How can a small helical protein grip a patch of β-strands where charged side chains, exposed tryptophans and bare backbone lie side by side? Charges need counterparts, rings need cover, and polar groups that give up water need new hydrogen bonds. This is the problem posed by the target, a DUF5666 domain-containing protein from Microvirgula. All structures and binding outcomes here are computed, and none has been checked by experiment.

Target sequence: MLLIAALAGGLALPAQALPPPQAGQLLNVGADAVVAVRLDAVRRDGPSWTIWATVDEVFRAPLRRGDVIQISGFGGDRAPQVGARLVVALERRGAWWSLPSQDQAFPDSPALRAALRRG

Starting binder, a 73-residue minibinder: DDDDDEYIQRLKQAVRRAFKRFHTRYASSGSPSDKNRLFVEIARYLDANFPNITEEEKDEVFDVLEELFAAFF

In silico complex, binder last:
């Protein structure tokens, strides 16, 4: 009985209870912004993509929910998908933002957002 | 090719008309967020009216949009 509860807690609850490791990666890179966004538009920008996205939640930055921001530096051969929801850590580039590494963009999730809110 | 050039010119004219129609909503602010909202509105207009537009065609017509932004803002 206790062993079954411990196994469920040990295998499932620690995985469910532990903050996603992506939260630490996003918070610890010294980014100028950490935000949850929804992609509204995309444009090819040489070897990369530039996106326009609506801020859904702010964890770090002088940004507000509802701001539409331009983000350069998305990699890959295929266009990022309009409607995609992401959490990103960004560097400020004057009036726009850049994604310094693909390791600073993750799919949005309730667990990731909860971890980011806690800091 | 003449057909491709004509289609691109139609796309460029659509961008110019969309800019003229929508920019007045954002004209007084000039904020980066409002410029970005205008860009998104025009991009959505293109997707709705030219659903088969390719990424290469979009890139070419977005150059027109950037020129309009530079002249207006």
């Amino acid at each position: 009985m206790l062993l079954i509860a411990a196994l469920a807690g040990g295998l499932a609850l620690p995985a469910q209870a532990l903050p996603p490791p992506q939260a630490g990666q996003l918070l610890n890179v010294g980014a100028d912004a950490v935000v949850a966004v929804r992609l509204d538009a995309v444009r090819r920008d040489g070897p990369s993509w530039t996106i326009w996205a609506t801020v859904d939640e702010v964890f770090r930055a002088p940004l507000r929910r509802g701001d539409v921001i331009q983000i350069s530096g998305f990699g890959g051969d295929r266009a990022p998908q309009v409607g995609a929801r992401l959490v990103v850590a960004l560097e400020r580039r004057g009036a726009w933002w850049s994604l310094p590494s693909q390791d600073q963009a993750f799919p949005d999730s309730p667990a990731l957002r909860a971890a980011l809110r806690r800091g | 090719d003449d057909d491709d050039d004509e289609y691109i010119q139609r796309l460029k004219q659509a961008v110019r008309r969309a800019f003229k129609r929508f920019h007045t909503r954002y004209a007084s602010s000039g904020s980066p967020s409002d410029k970005n909202r205008l860009f998104v509105e025009i991009a959505r207009y293109l997707d709705a009216n030219f659903p088969n537009i390719t990424e290469e065609e979009k890139d070419e017509v977005f150059d027109v949009l950037e020129e309009l932004f530079a002249a207006f803002f």

The binder's second helix lies against target Asp40, Trp52 and Val68, while its third helix offers acidic side chains to target Arg43. Every substitution is in the binder. Each variant is made from and compared with the baseline, the best design so far.

## Variant 1

What is the verdict on V40F, E55D, F62I and D63V?

Result: Unfavourable, with much weaker predicted binding. In the baseline, binder Val40 rests on target Asp40 and Trp52, Phe62 and Asp63 engage target Arg43, and Glu55 is peripheral. The variant has no reliable pose. Crowding at position 40 and the loss of Asp63's charge are both plausible causes.

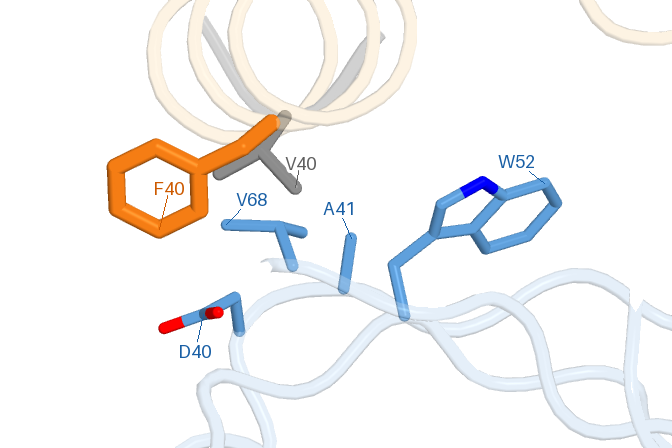
V40F is overlaid on the baseline pose near target Asp40 and Trp52, with the old side chain gray, the new one orange and target residues blue. Dashes in these pictures mark polar contacts in a single prediction; the text follows the consensus of the predictions, so the two can differ.

## Variant 2

What is the expected effect of D59N and F62Y?

Result: They are expected to enhance binding. On the third helix, binder Asp59 forms a salt bridge with target Arg43; Asn59 instead hydrogen-bonds to it through its own backbone. Tyr62 lies against that arginine as Phe62 does. With binder Asp63 and Glu66 nearby, another acid may be unnecessary, though the contacts do not clearly explain the gain. This becomes the baseline.

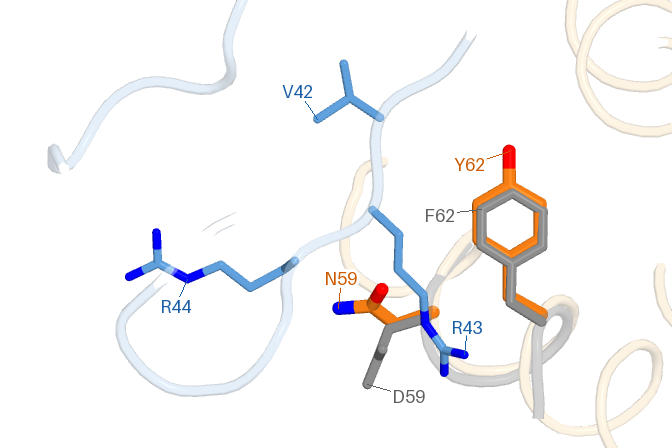
D59N and F62Y are shown with target Val42, Arg43 and Arg44.

## Variant 3

Is the version with N36G, A43H, N59Q and D63E a better binder than the baseline?

Result: No, it is predicted to be far poorer. Binder Asn36, on the second helix, hydrogen-bonds to target Trp52 and the Val68 backbone and also touches target Ile69. Glycine has no side chain for this work and tends to destabilize helices. The other substitutions enlarge marginal Ala43 and lengthen two partners of target Arg43. No dependable pose emerges to separate these effects.

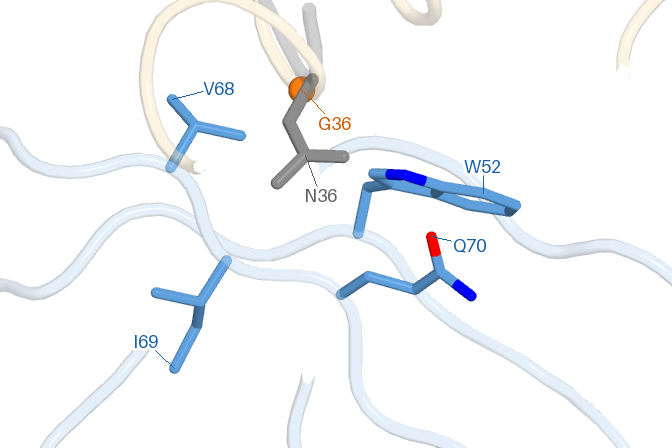
N36G is shown with target Trp52, Val68 and Ile69.

## Variant 4

Would F39L and R44M be worth keeping?

Result: No, predicted binding falls steeply. Binder Phe39 covers target Ala41 and Trp52, while binder Arg44 pairs with target Asp40 despite the like charge of target Arg38 nearby. Leucine changes the packing shape, and methionine cannot form a salt bridge. Either could matter, and the variant's placement is uncertain.

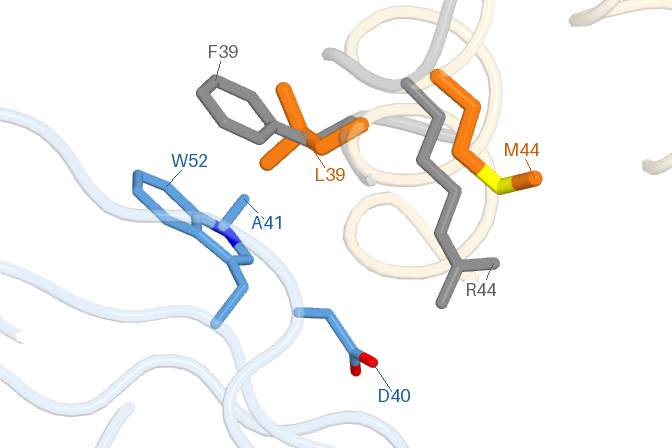
F39L and R44M are overlaid on the baseline pose near target Asp40, Ala41 and Trp52.

## Variant 5

How do R37H, F39Y, R44M and D63S fare?

Result: Very unfavourably, by prediction. Binder Arg37 normally reaches the backbone of target Gly66 and lies across target Val68. Histidine is shorter, and Tyr39 adds a hydroxyl to the ring that faces target Trp52. Met44 and Ser63 remove the charges paired with target Asp40 and Arg43, which may be why no convincing complex forms.

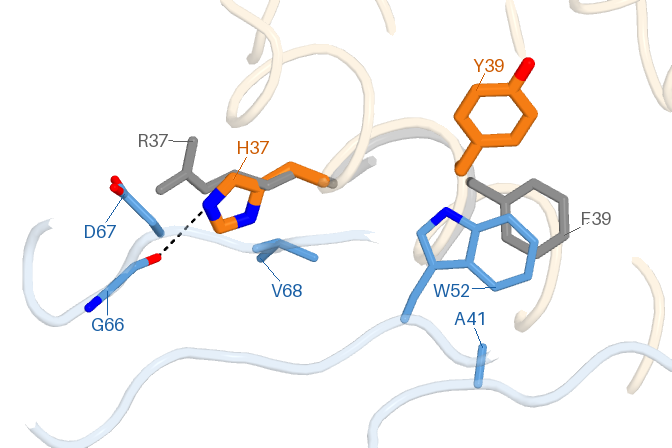
R37H and F39Y are shown with target Ala41, Trp52, Gly66 and Val68.

## Variant 6

What should S33V and A43I do to binding?

Result: They are expected to diminish it greatly. Binder Ser33 hydrogen-bonds to the backbone of target Val68, whereas nonpolar Val33 makes no lasting contact. Ile43 fits against target Ala41 more closely than alanine does, and binder Tyr62 gains a hydrogen bond to the target Val42 backbone. However, binder Pro32 leaves target Ala95, and Asn59 loses its bond to target Arg43. The new contacts apparently cannot make up for those lost.

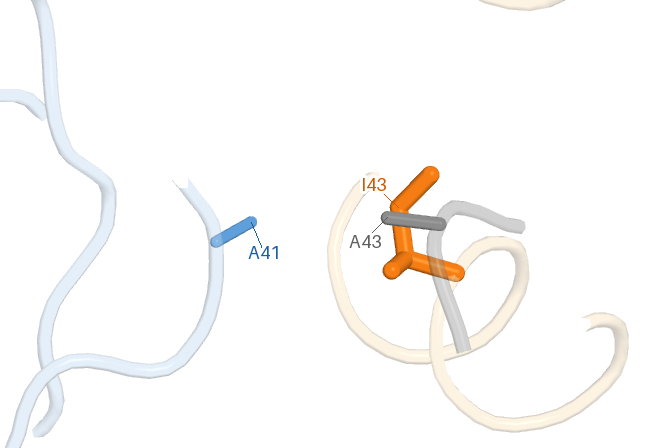
A43I is shown with target Ala41.

## Variant 7

Does the version with N36S and N59D improve on the baseline?

Result: No, it is modelled as a much poorer binder. Binder Ser36 still touches target Val68 but loses asparagine's hydrogen bonds and its packing on target Trp52 and Ile69. Asp59 restores the starting salt bridge with target Arg43. Serine's short reach is the likelier problem, although this variant also undoes part of an earlier improvement.

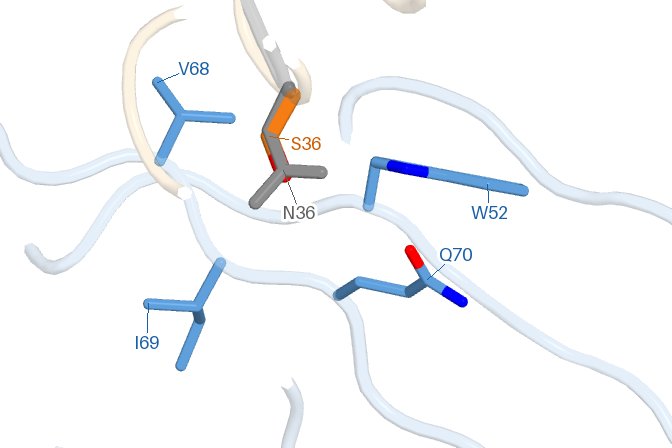
N36S is shown with target Trp52, Val68 and Ile69.

## Variant 8

If S33N, F39T, L46I and F50Y were adopted, would binding benefit?

Result: Yes, predicted binding improves. Binder Asn33 preserves serine's hydrogen bond to the target Val68 backbone. The smaller Thr39 gives up target Ala41 but stays on Trp52, and positions 46 and 50 remain off the interface. Binder Tyr62 now packs against target Val42 and bonds to its backbone, while Asn59 trades its backbone bond to target Arg43 for a bond to the target Arg44 backbone. The third helix may be seating better, though no single substitution can be credited. All four carry forward.

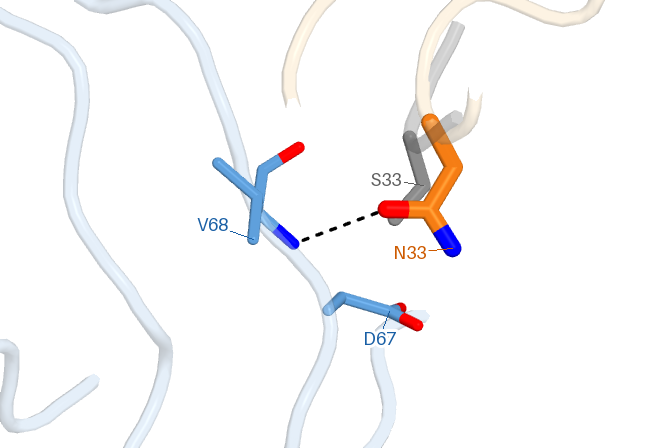
S33N is shown with target Asp67 and Val68.

## Variant 9

What is the verdict on Q9E and R37K?

Result: Neutral, with predicted binding about the same. Binder Lys37 keeps arginine's contact with target Val68 but not its hydrogen bond to target Gly66, suggesting that this bond is dispensable here. Position 9, on the first helix, stays clear of the target, and binder Glu55 settles against target Trp49. The baseline is unchanged.

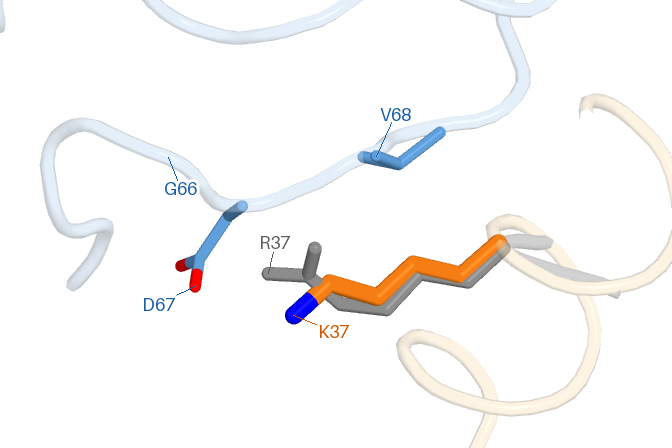
R37K is shown with target Gly66, Asp67 and Val68.

## Variant 10

What effect are N36Q, R37N, R44S and D63E expected to have?

Result: They are expected to weaken binding sharply, and the pose becomes unreliable. Binder Gln36 keeps the amide but extends it, perhaps too far to bridge target Trp52 and Val68. Asn37 shortens the side chain covering target Val68, Ser44 removes the charge facing target Asp40, and Glu63 lengthens a partner of target Arg43. Their individual costs are unknown.

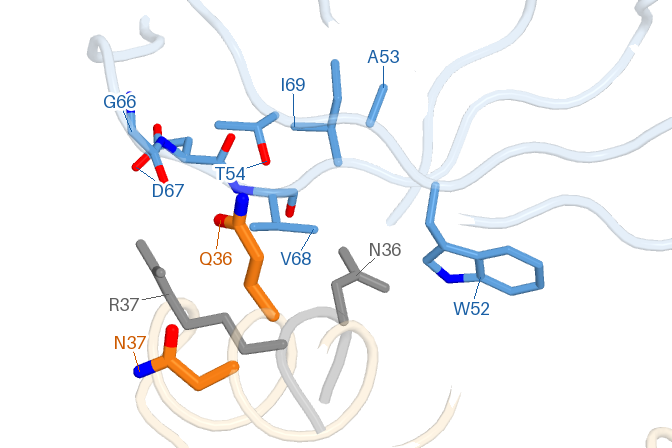
N36Q and R37N are overlaid on the baseline pose near target Trp52, Gly66 and Val68.

## Variant 11

Is the R37Y and V40Y version the better binder?

Result: No, it is predicted to bind far less well. Bulky rings replace binder Arg37, a flexible chain over target Val68, and Val40, a compact group against target Asp40 and Trp52. The variant cannot be placed with confidence. As with V40F, an aromatic at position 40 may be too large, though neither is tested alone.

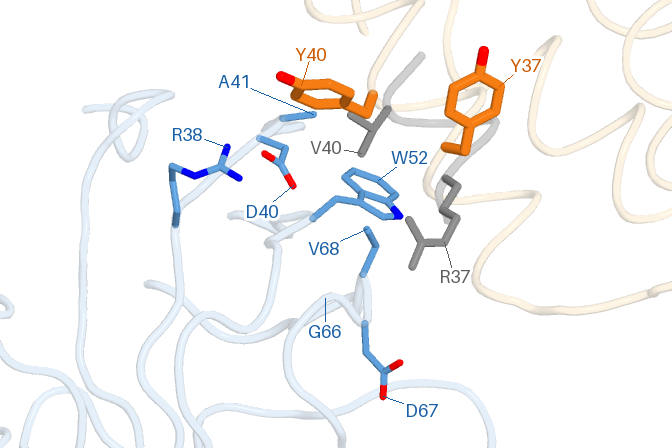
V40Y and R37Y are overlaid on the baseline pose near target Asp40, Trp52 and Val68.

## Variant 12

Are N33H, R37T, N59S and D63G worth adopting?

Result: No, modelled binding declines severely, leaving no trustworthy pose. Binder His33 and Thr37 reshape the residues that bond to the backbone of target Val68 and Gly66. Ser59 shortens the side chain beside target Arg43 and Arg44, and Gly63 removes a salt bridge to target Arg43. Disturbing both helices at once probably leaves too little anchorage.

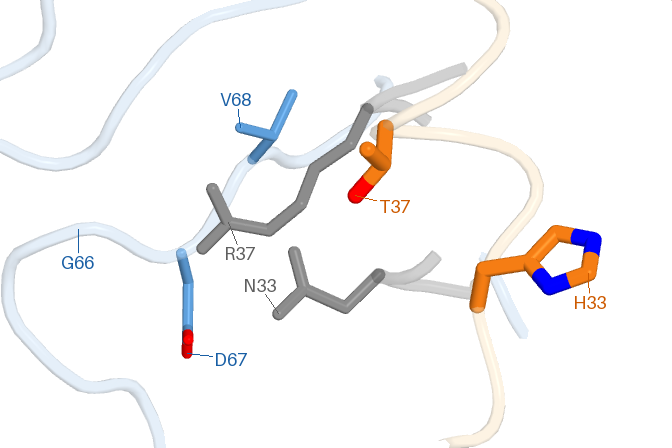
R37T and N33H are overlaid on the baseline pose near target Gly66, Asp67 and Val68.

## Variant 13

How does the pair N36V and N59T fare?

Result: Unfavourably, with far weaker predicted binding. Two binder amides give way to short, branched side chains. Val36 cannot reproduce the side-chain hydrogen bonding at target Trp52 and Val68, and Thr59 may not reach target Arg43. With no reliable model of the complex, both explanations remain inferences.

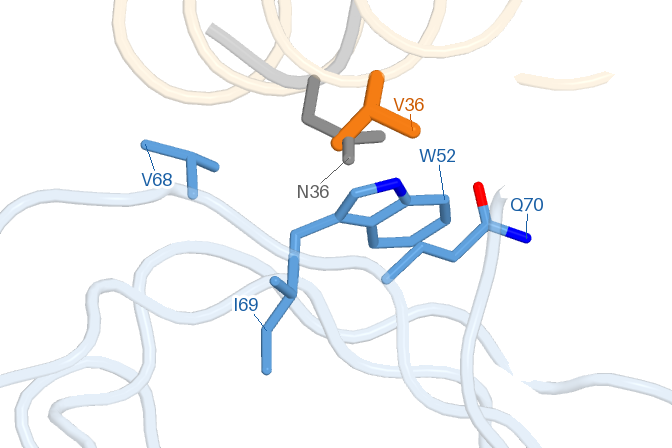
N36V is shown with target Trp52, Val68 and Ile69.

## Variant 14

What is the expected effect of P32F, N36F, R37Q and E55Q?

Result: Binding is expected to drop greatly, and no clear pose is found. Binder Pro32 normally touches target Ala95 in a loop, and Asn36 nestles between target Trp52 and Val68. Phenylalanine adds bulk at both places and offers no side-chain hydrogen bonds, a likely mismatch at position 36. Gln37 and Gln55 also remove charges near target Val68 and Trp49, respectively.

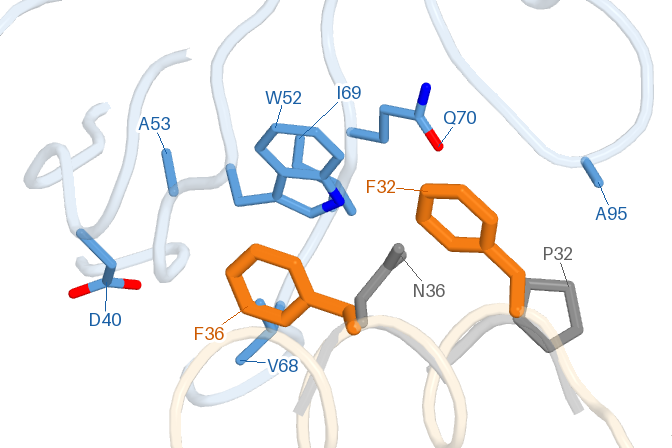
N36F and P32F are overlaid on the baseline pose near target Trp52, Val68 and Ala95.

## Variant 15

Does the version with R37Y, R44L, E55Q and N59K outperform the baseline?

Result: No, it is a far poorer binder by prediction. Binder Leu44 cannot pair with target Asp40, and Lys59 brings positive charge to a position beside target Arg43 and Arg44. Tyr37 changes the cover over target Val68, while Gln55 alters only a glancing contact. Mismatched charges are a reasonable suspicion, but the pose is too uncertain to confirm it.

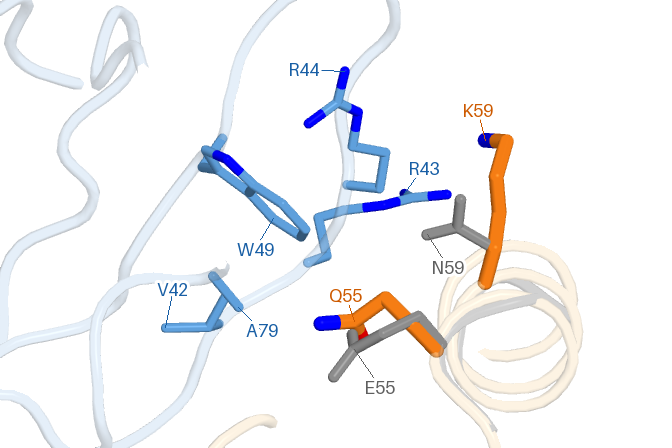
E55Q and N59K are overlaid on the baseline pose near target Arg43, Arg44 and Trp49.

## Variant 16

Would N59T and E66F be worth keeping?

Result: No, predicted binding declines. Binder Phe66 exchanges glutamate's salt bridge with target Arg43 for packing against that arginine and target Trp52. Thr59 loses asparagine's hydrogen bonds, binder Asp63 loses its salt bridge, and Tyr62 lets go of target Val42. Added nonpolar contact seems a poor trade for this polar network.

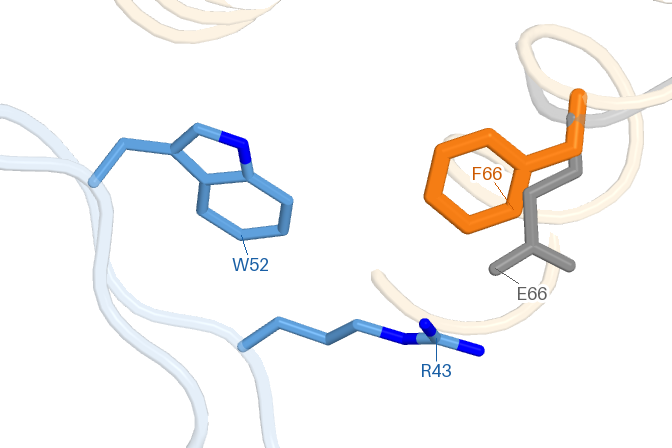
E66F is shown with target Arg43 and Trp52.

## Variant 17

What is the verdict on D5E, H23V, R44K and F69I?

Result: Favourable, as predicted binding improves. Binder Lys44 keeps arginine's salt bridge with target Asp40 and remains close to target Arg38. Positions 5 and 23 on the first helix and 69 on the third make no sustained target contact before or after. The contacts therefore do not explain the gain, which might come from within the binder's fold. This variant becomes the baseline.

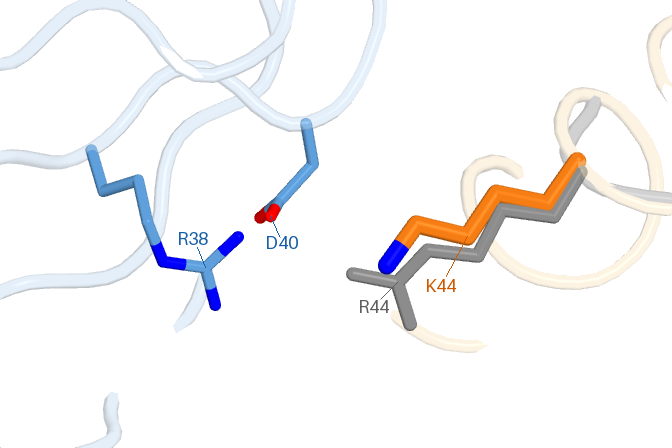
R44K is shown with target Arg38 and Asp40.

## Variant 18

How are P32K, R37K, K58R and N59K expected to affect binding?

Result: They are expected to diminish it substantially. Binder Lys32 still touches target Ala95 but approaches the like charge of target Arg92. Lys59 loses the hydrogen bond to target Arg43, and binder Tyr62 loses its bond to target Val42. Position 58 only grazes the target either way, and Lys37 behaves as in the neutral ninth variant. That points tentatively to the new charges at 32 and 59.

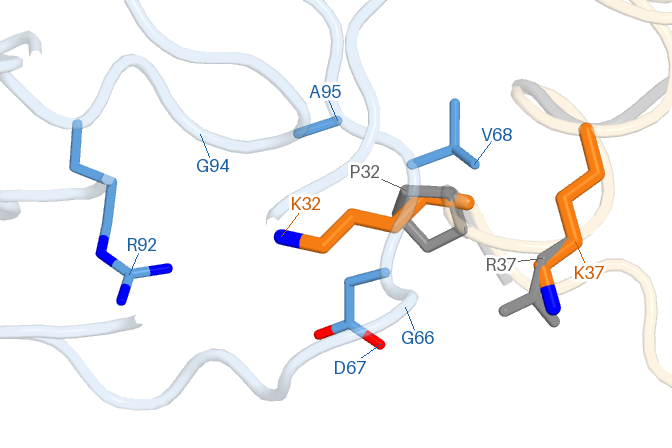
R37K and P32K are shown with target Gly66, Val68, Arg92 and Ala95.

## Variant 19

Is the version with P32N, N33M, K44R and D63E a better binder?

Result: No, it is computed to be much poorer. Binder Asn32 and Met33 lose the contacts with target Ala95 and Val68, while Arg44 keeps the salt bridge to target Asp40. Glu63 merely brushes target Arg43, suggesting that length matters as well as charge. Binder Tyr62 also loses its hydrogen bond to target Val42 and its packing on target Trp52.

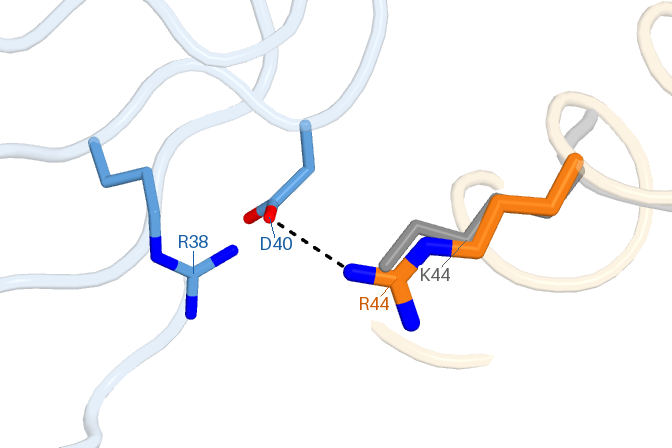
K44R is shown with target Arg38 and Asp40.

## What this target wants

The best design overall is variant 17, which is predicted to bind far better than the start and has a confidently modelled interface. It carries D5E, H23V, S33N, F39T, R44K, L46I, F50Y, D59N, F62Y and F69I.

Final binder: DDDDEEYIQRLKQAVRRAFKRFVTRYASSGSPNDKNRLTVEIAKYIDANYPNITEEEKNEVYDVLEELIAAFF

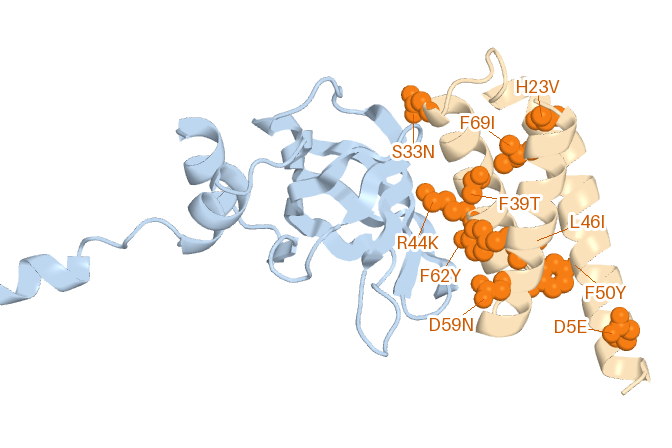
The final complex shows the target in pale blue, the binder in pale orange and side chains that differ from the start as orange spheres.

On the binder's second helix, the predictions favor Asn36 bridging target Trp52 and Val68; every variant that replaces it fares much worse. They also favor Pro32 against target Ala95, a small hydrogen-bonding residue at 33, and arginine or lysine at 37 over target Val68. Compact Thr39 and Val40 suit target Trp52, and a positive charge at 44 answers target Asp40.

On the third helix, they favor surrounding target Arg43 with neutral Asn59, aromatic Tyr62 and acidic Asp63 and Glu66. Tyr62 also reaches target Val42 and Trp52, and Glu55 rests on target Trp49.

The predictions argue against large rings at 36 or 40, lysine at 32 or 59 near the target's arginines, and giving up the salt bridges at 44, 63 or 66. Because every variant combines substitutions, these preferences are inferred from patterns, with none established in isolation.